The starting design was a 78-residue helical minibinder set against a bacterial S1 motif domain-containing protein.

Target sequence: MPMSKENCWQDTKHKLPIGTRVCGQVTKHQPFGFFVVLPDVEFEGLIQITDIKDEGHVMPSEFPEIGSTVEAVVLGFKELGRQVWLGIKPSQMRCSNLPNNR

Starting design: SNSFSSSAEKELIKIAKKVKKRLKKEGVNVDELDDEKLNKIIKKVAKKVFKEEYGDIVDDDVIDLIASVVKEIIKKNS

Predicted complex (target, then binder):
């Protein structure tokens, strides 16, 4: 018997703590970001347009190509849509965003 | 390389057109407002249009950035 969607979602959040690096394959572009499929994860990863570049504006034409693999970091979880919230900003990927931590 | 799909570009242009149409309906002339006032009104209208298209799954700061992109599209075409 498959697990309930809610139980799978809670399990996913336990398996992917904030700060975890993951690799995903880009499946879809939208005006607000792009989605990836993650290995062994039943829920989509979402990289929002605000989580791609540290400076300036991003146009959807700048998103990684559909089918390509990207490395991202878990930023959190979007409860409404049950999406793993991911980022690819250089500053997010470094995990050293504090002003006095060099 | 081409990382932008025609579908995402068309959706963004569609959103920009809807925002422009609603601004016109509200009597807003995008060429006559200062940039700060324009940002405020575009953000407000774009938030409404975007929620109609994609629901509530998208954060306000994402909508803020999309509103900035929408503003650039509207001004480029005006």
């Amino acid at each position: 018997m498959p697990m309930s969607k809610e139980n799978c979602w809670q399990d996913t959040k336990h398996k992917l703590p904030i700060g975890t690096r993951v690799c995903g394959q880009v499946t879809k572009h939208q005006p607000f970001g792009f989605f990836v499929v993650l290995p062994d994860v039943e829920f989509e990863g979402l990289i929002q347009i605000t989580d791609i570049k540290d400076e300036g504006h991003v146009m959807p034409s700048e998103f990684p190509e559909i089918g390509s693999t990207v490395e991202a970091v878990v930023l959190g979880f979007k409860e409404l849509g049950r999406q793993v919230w991911l980022g690819i900003k250089p500053s997010q990927m470094r995990c050293s965003n504090l002003p006095n931590n060099r | 390389s081409n990382s932008f799909s025609s579908s995402a570009e068309k959706e963004l242009i569609k959103i920009a057109k809807k925002v422009k149409k609603r601004l016109k309906k509200e009597g807003v002339n995008v060429d006559e407002l200062d940039d700060e006032k324009l940002n405020k009104i575009i953000k407000k209208v774009a938030k409404k249009v975007f929620k109609e298209e994609y629901g509530d799954i998208v954060d306000d700061d994402v909508i803020d950035l999309i509103a900035s992109v929408v503003k650039e599209i509207i001004k480029k075409n005006s």

The binder's first helix laid A8, E11, L12 and I15 across target residues H29, Q30, P31, M59 and P60. Its second brought F50 and Y54 against the target's F32, and its third ran past the target's Q48, I49, T50, H57 and M59. A loop residue, D59, formed a salt bridge with target K78.

All structures and effects described here were computed, and none was measured. Each variant was built on, and compared with, the best design so far, called the template.

In L12K+L65M, both changes replaced interface leucines: L12 had rested on target P31, M59 and P60, and L65 on target I49 and T50. The pair was predicted to be deleterious and was discarded. The variant could not be placed reliably on the target. A charged lysine among nonpolar residues may have been costly, but its effect could not be separated from that of the methionine.

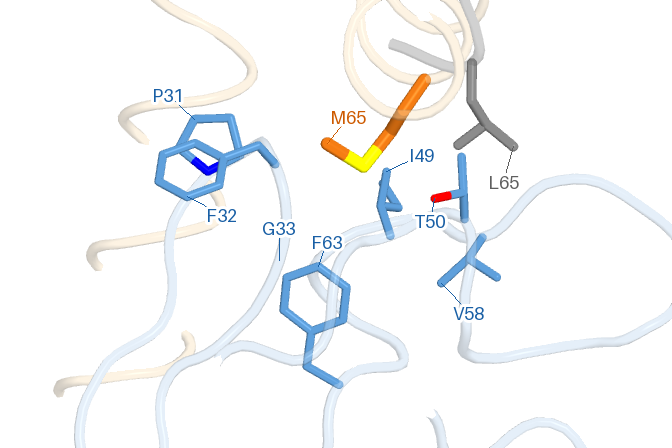
L65M, with the variant laid onto the earlier design's pose near target I49, T50 and V58; the old side chain is gray, the new one orange and target residues blue. Here and below, any dashes link polar atoms that lie close in one sampled model; the discussion ignores those that don't recur across predictions.

L65R+V69N altered the same leucine beside target I49 and T50, together with a valine that touched target M59. This variant was predicted to be strongly beneficial and became the template. R65 still lay against I49, while N69 kept the M59 contact and added a hydrogen bond to the backbone of target V58. An amide can pair with an exposed backbone as valine cannot, which plausibly helped, although the gain belonged to the two changes together.

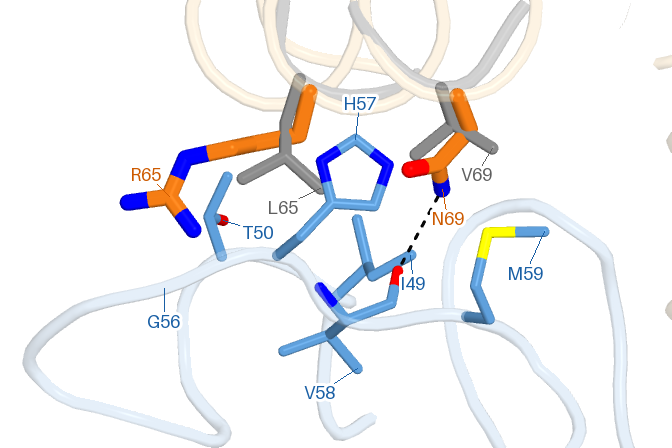
L65R+V69N beside target I49, T50, H57, V58 and M59.

E9A+V62E removed a glutamate that grazed target P60 and S61 and replaced a valine seated against target F32 and Q48. The combination was predicted to be strongly deleterious, and the template stood. No dependable binding arrangement emerged. The cost of burying a carboxylate beside an aromatic ring is a likely explanation, though E9A may have contributed.

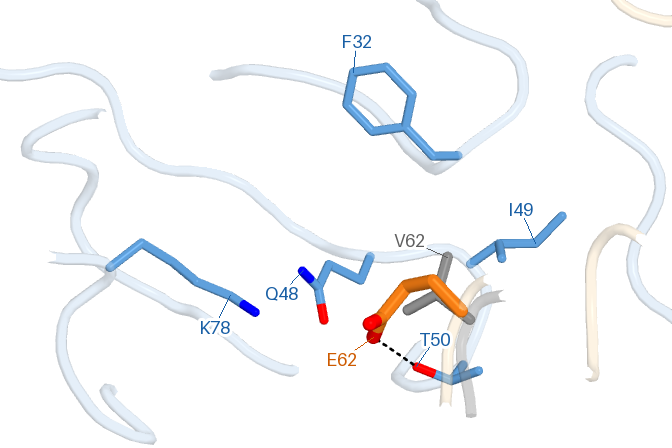
V62E among target F32, Q48, I49, T50 and K78.

D61N neutralized an aspartate that only brushed target T50. It was predicted to be neutral and was not retained. The asparagine made the same marginal contact, suggesting that the negative charge did little for the interface.

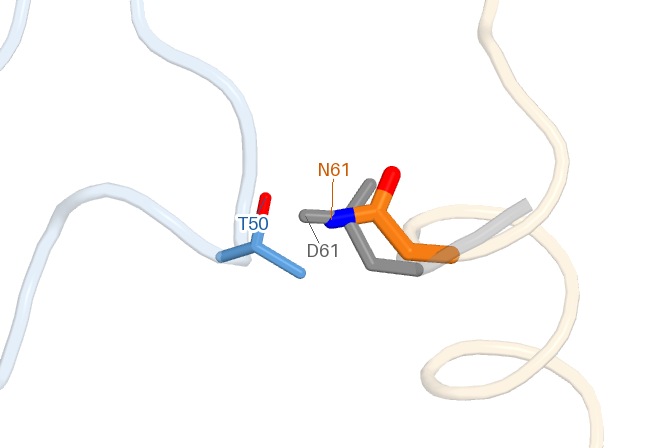
D61N next to target T50.

A8P+V62T changed the alanine nestled against target H29, Q30 and P60, and the valine against target F32 and Q48. Together they were predicted to be deleterious and were dropped. P8 additionally touched target P31, and T62 formed hydrogen bonds with target Q48 and T50. Proline lacks the backbone NH that helices rely on, and threonine must shed water to be buried, so either could have offset the new contacts.

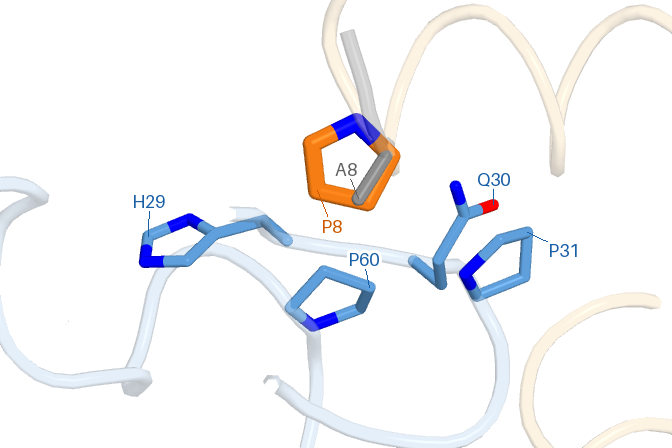
A8P facing target H29, Q30, P31 and P60.

I57V shortened a side chain that reached target F32 from the end of the second helix. The predicted effect was neutral, and isoleucine stayed. The valine had no consistent contact with the target, so the lost interaction was probably a minor one.

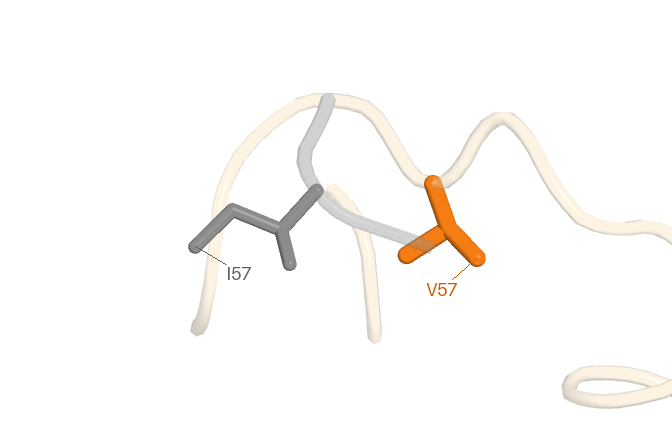
I57V, with the old binder laid onto the new pose and no target residue close enough to be drawn.

N2L+R65Y combined a change at an asparagine clear of the target with one at the arginine on target I49. This pair was predicted to be neutral and was left behind. L2 remained out of contact, whereas Y65 spread over target I49, T50, H57 and V58 and hydrogen-bonded to the V58 backbone. Binder L12 lost touch with target M59. The site evidently had room for a ring, but the wider contact brought no net gain.

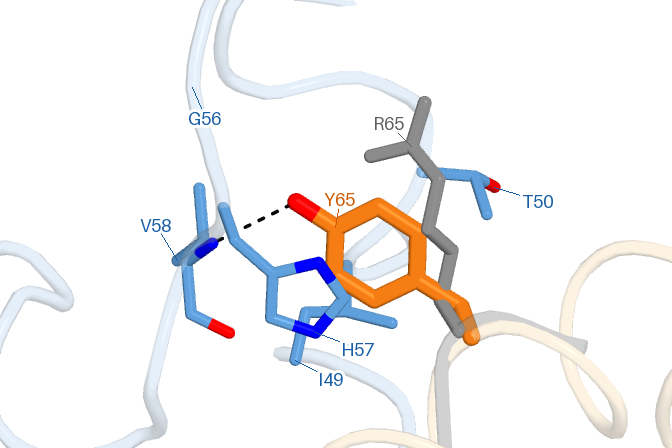
R65Y alongside target I49, T50, G56, H57 and V58.

I57E put a charge in place of the isoleucine touching target F32. It was predicted to be neutral, leaving the template unchanged. Like valine, glutamate made no lasting contact, and it could presumably remain in water at the rim of the interface.

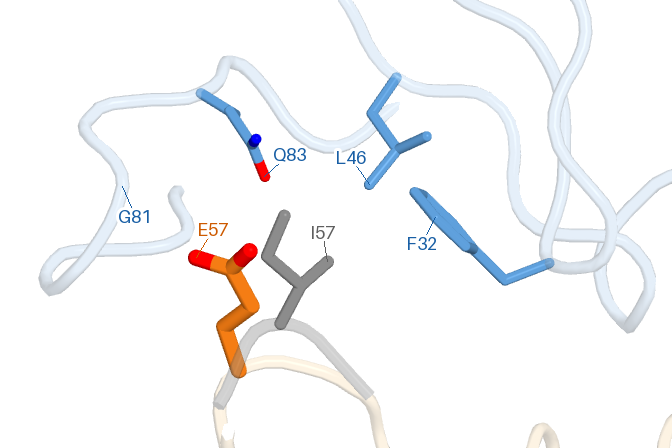
I57E near target F32, L46, G81 and Q83.

A8L+R65I enlarged the alanine against target H29, Q30 and P60 and exchanged the arginine on target I49 for a branched residue. These changes were predicted to be strongly deleterious and were rejected. L8 added target P31 to its contacts and I65 added target H57, but binder L12 lost target M59 and P60, and binder Y54 lost P31. The leucine may have wedged the first helix away, although R65I could share responsibility.

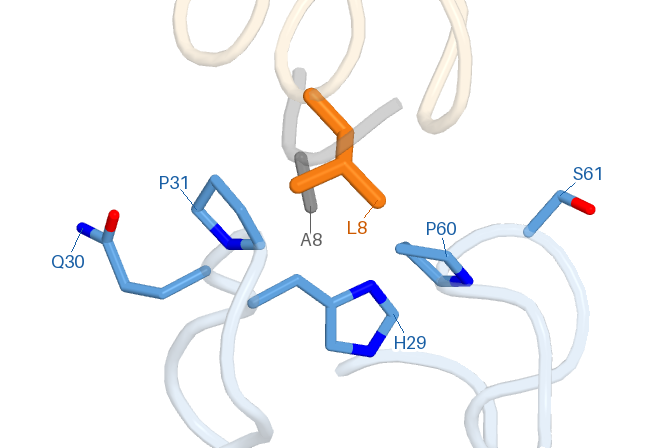
A8L among target H29, Q30, P31, P60 and S61.

V58F+N69F introduced two aromatic rings. Binder V58 had touched target F32, while N69 had contacted target M59 and bonded to the backbone of the target's own V58. The result was predicted to be deleterious, and neither change was kept. F58 stayed on F32, and F69 covered target I49, M59 and P60, but the hydrogen bond disappeared, as did binder I57's contact with F32. The added nonpolar surface apparently did not repay the lost bond or the extra bulk.

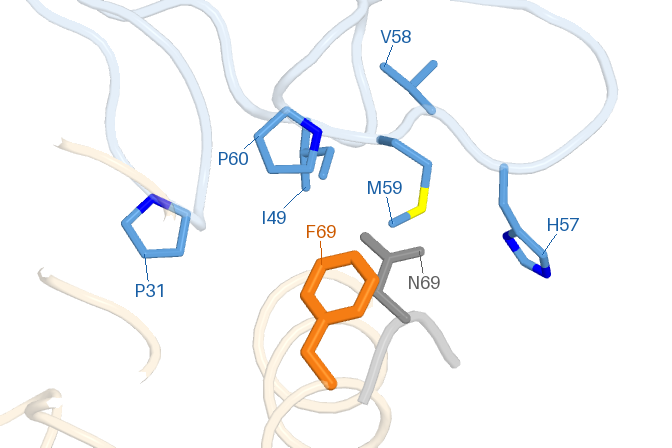
N69F near target P31, I49, H57, V58, M59 and P60.

A8E+R65W placed an acid where alanine had met target H29, Q30 and P60, and tryptophan where arginine had met target I49. The variant was predicted to be strongly deleterious and was set aside. Its position on the target was too uncertain for contacts to be assigned. Crowding and charge burial at position 8 were plausible causes, as was the size of the tryptophan.

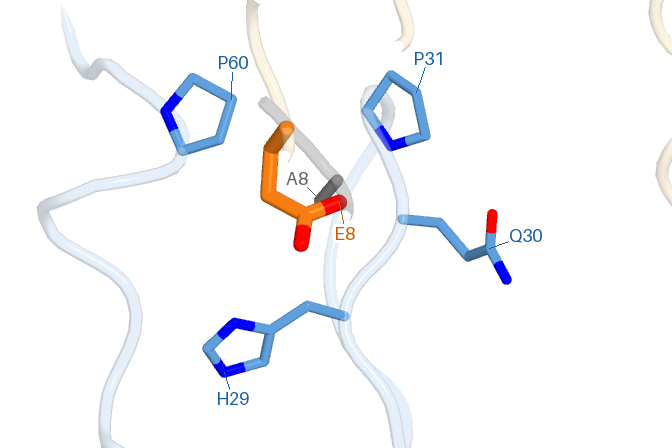
A8E against target H29, Q30, P31 and P60.

A8S added only a hydroxyl group to the alanine beside target H29, Q30 and P60. This change was predicted to be deleterious, so alanine remained. Serine kept all three neighbors without gaining a hydrogen bond to them, and binder L12 lost target M59. As a single change, it gave the clearest sign that the site preferred a small, nonpolar residue suited to a helix.

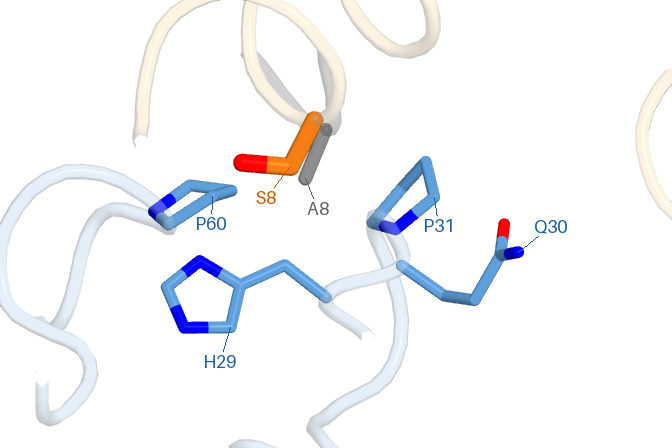
A8S beside target H29, Q30, P31 and P60.

D61K+N69V reversed the charge on the fringe of target T50 and restored valine in place of the asparagine bonded to the target V58 backbone. The pair was predicted to be deleterious and was not adopted. K61 remained peripheral, and V69 still touched target M59 but could not make the hydrogen bond. Binder V62 and R65 gained contacts with target I49 and H57, respectively. Since both variants that removed N69 fared worse, its bond probably mattered, though neither tested it alone.

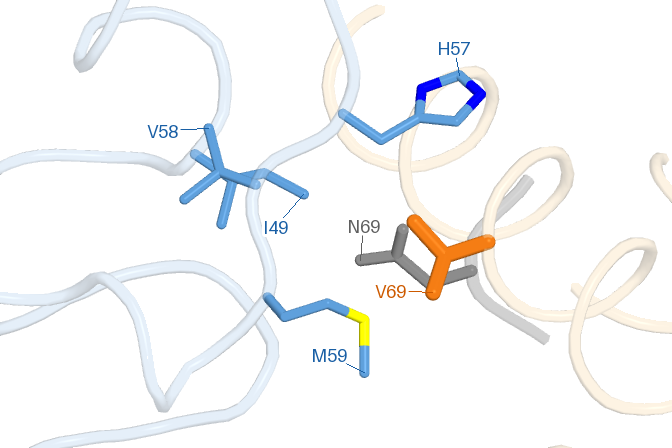
N69V near target I49, H57, V58 and M59.

E9M replaced the glutamate that skimmed target P60 and S61. It was predicted to be beneficial and was incorporated into the template. Methionine settled against target M59, P60 and S61, while binder L12 gave up its M59 contact. A flexible, uncharged chain probably covered this largely nonpolar patch better than a carboxylate could. The gain also showed that separating L12 from M59 need not be harmful.

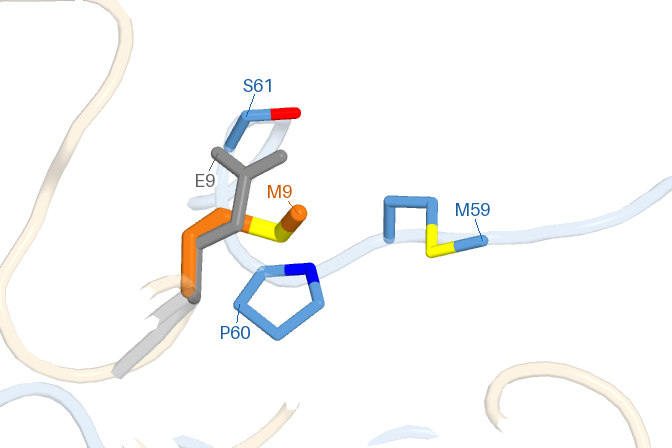
E9M against target M59, P60 and S61.

F50L+I57P changed two binder residues that both leaned on target F32. The variant was predicted to be neutral and was not carried forward. L50 made no stable contact, P57 just reached target L80, and binder V58 also left F32. At the other end of the interface, binder F4 gained a contact with target I66. Either that compensated, or these particular F32 contacts were dispensable.

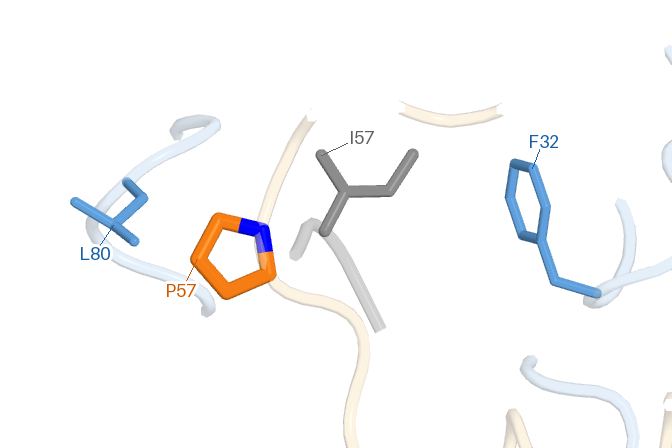
I57P near target F32 and L80.

L12F enlarged the leucine that now lay against target P60. The change was predicted to be deleterious, and leucine was retained. Phenylalanine touched both P60 and target M59, but binder M9 lost M59 and binder A8 lost target Q30. The ring seemed to make its extra contact by displacing its neighbors.

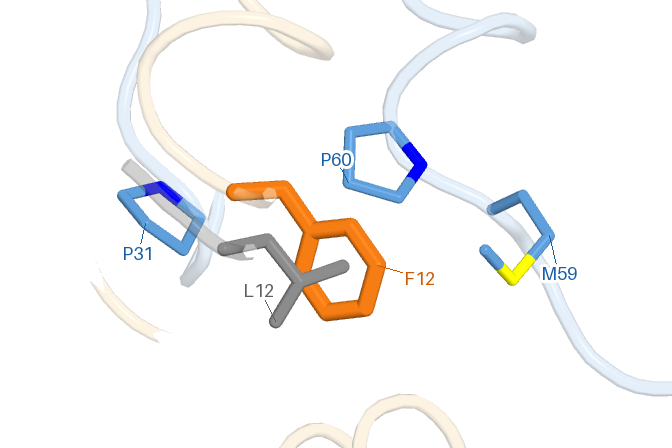
L12F beside target P31, M59 and P60.

E52K reversed the charge of a second-helix residue with no regular target contact. This change was predicted to be beneficial, and the variant became the template. Lysine did not engage the target either, but contacts shifted elsewhere. Binder A8 and F50 gained target P31, and binder D56 reached target L80. Binder Y54 lost P31, and binder D59 lost both a hydrogen bond to target Q48 and its salt bridge with target K78. The contacts did not readily explain the gain, which may have arisen indirectly from altered charge interactions within the binder.

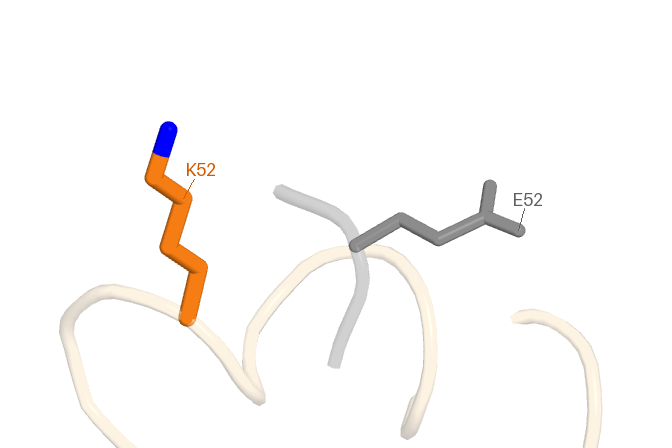
E52K, with the old binder laid onto the new pose and no target residue close enough to be drawn.

R65K kept the positive charge of an arginine now lying across target I49 and T50. It was predicted to be neutral, and arginine stayed in place. Lysine touched only I49, and binder A8 lost target P31. Considered with the tyrosine variant, this suggested that the guanidinium group was not essential, and that several long side chains with polar tips could serve.

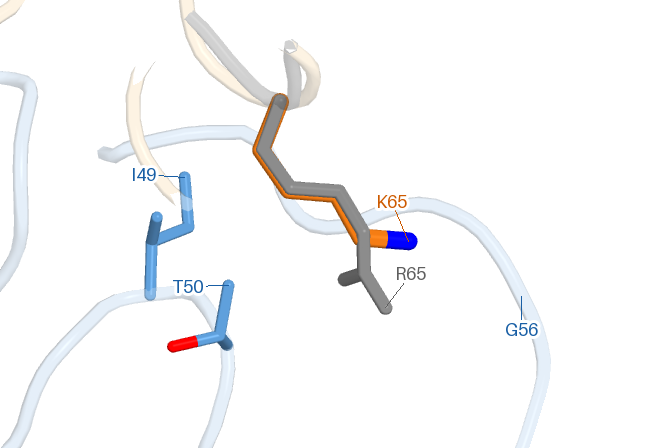
R65K beside target I49, T50 and G56.

F50W expanded the ring resting on target P31 and F32. Tryptophan was predicted to be deleterious and was not kept. It touched the same two residues, so the contacts offered no clear explanation. The larger ring may have fitted less comfortably, given that the smaller leucine had been tolerated alongside I57P.

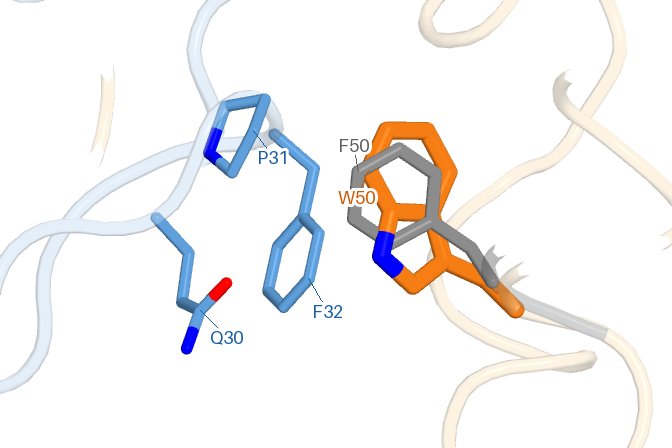
F50W against target Q30, P31 and F32.

The best design overall therefore carried E9M+E52K+L65R+N69 in place of the starting E9, E52, L65 and V69. It was predicted to be a large improvement on the start, and its interface was modelled with confidence.

Final design: SNSFSSSAMKELIKIAKKVKKRLKKEGVNVDELDDEKLNKIIKKVAKKVFKKEYGDIVDDDVIDRIASNVKEIIKKNS

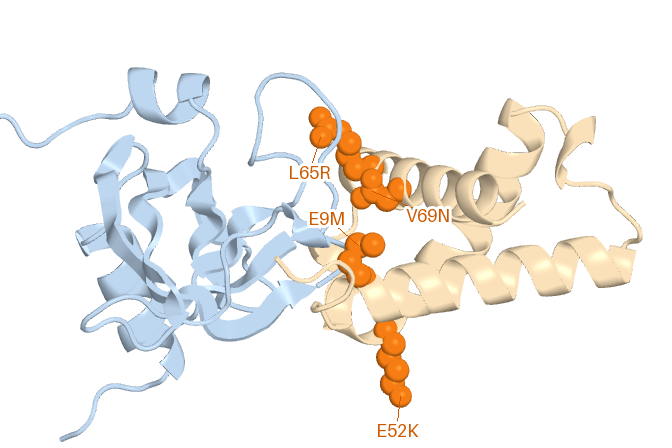
The whole final complex, with the target pale blue, the binder pale orange and the side chains that differ from the start as orange spheres.

The predictions favored a binder that covered the target's P31, F32, M59 and P60 with closely fitted, mostly nonpolar side chains. On the first helix, this meant alanine at position 8, methionine at 9 and leucine at 12. Around target F32, binder F50, Y54, V62 and I66 supplied much of the packing, although F50 could be made smaller and neighboring position 57 accepted varied residues. Along the target's H57 to M59 loop, the favored design offered polar partners: binder N69 bonded to the V58 backbone and joined S68 and E72 in bonding to H57. Position 65 accommodated arginine, lysine or tyrosine over target I49, and lysine was preferred to glutamate at position 52, away from the interface.

The predictions argued against anything larger or more polar than alanine at position 8, and against bigger rings at 12 and 50. Less directly, since those changes came in pairs, they discouraged charge at 12, polar residues at 62 and nonpolar replacements for N69. Additional contacts alone did not ensure a better predicted interface, particularly when existing ones were displaced.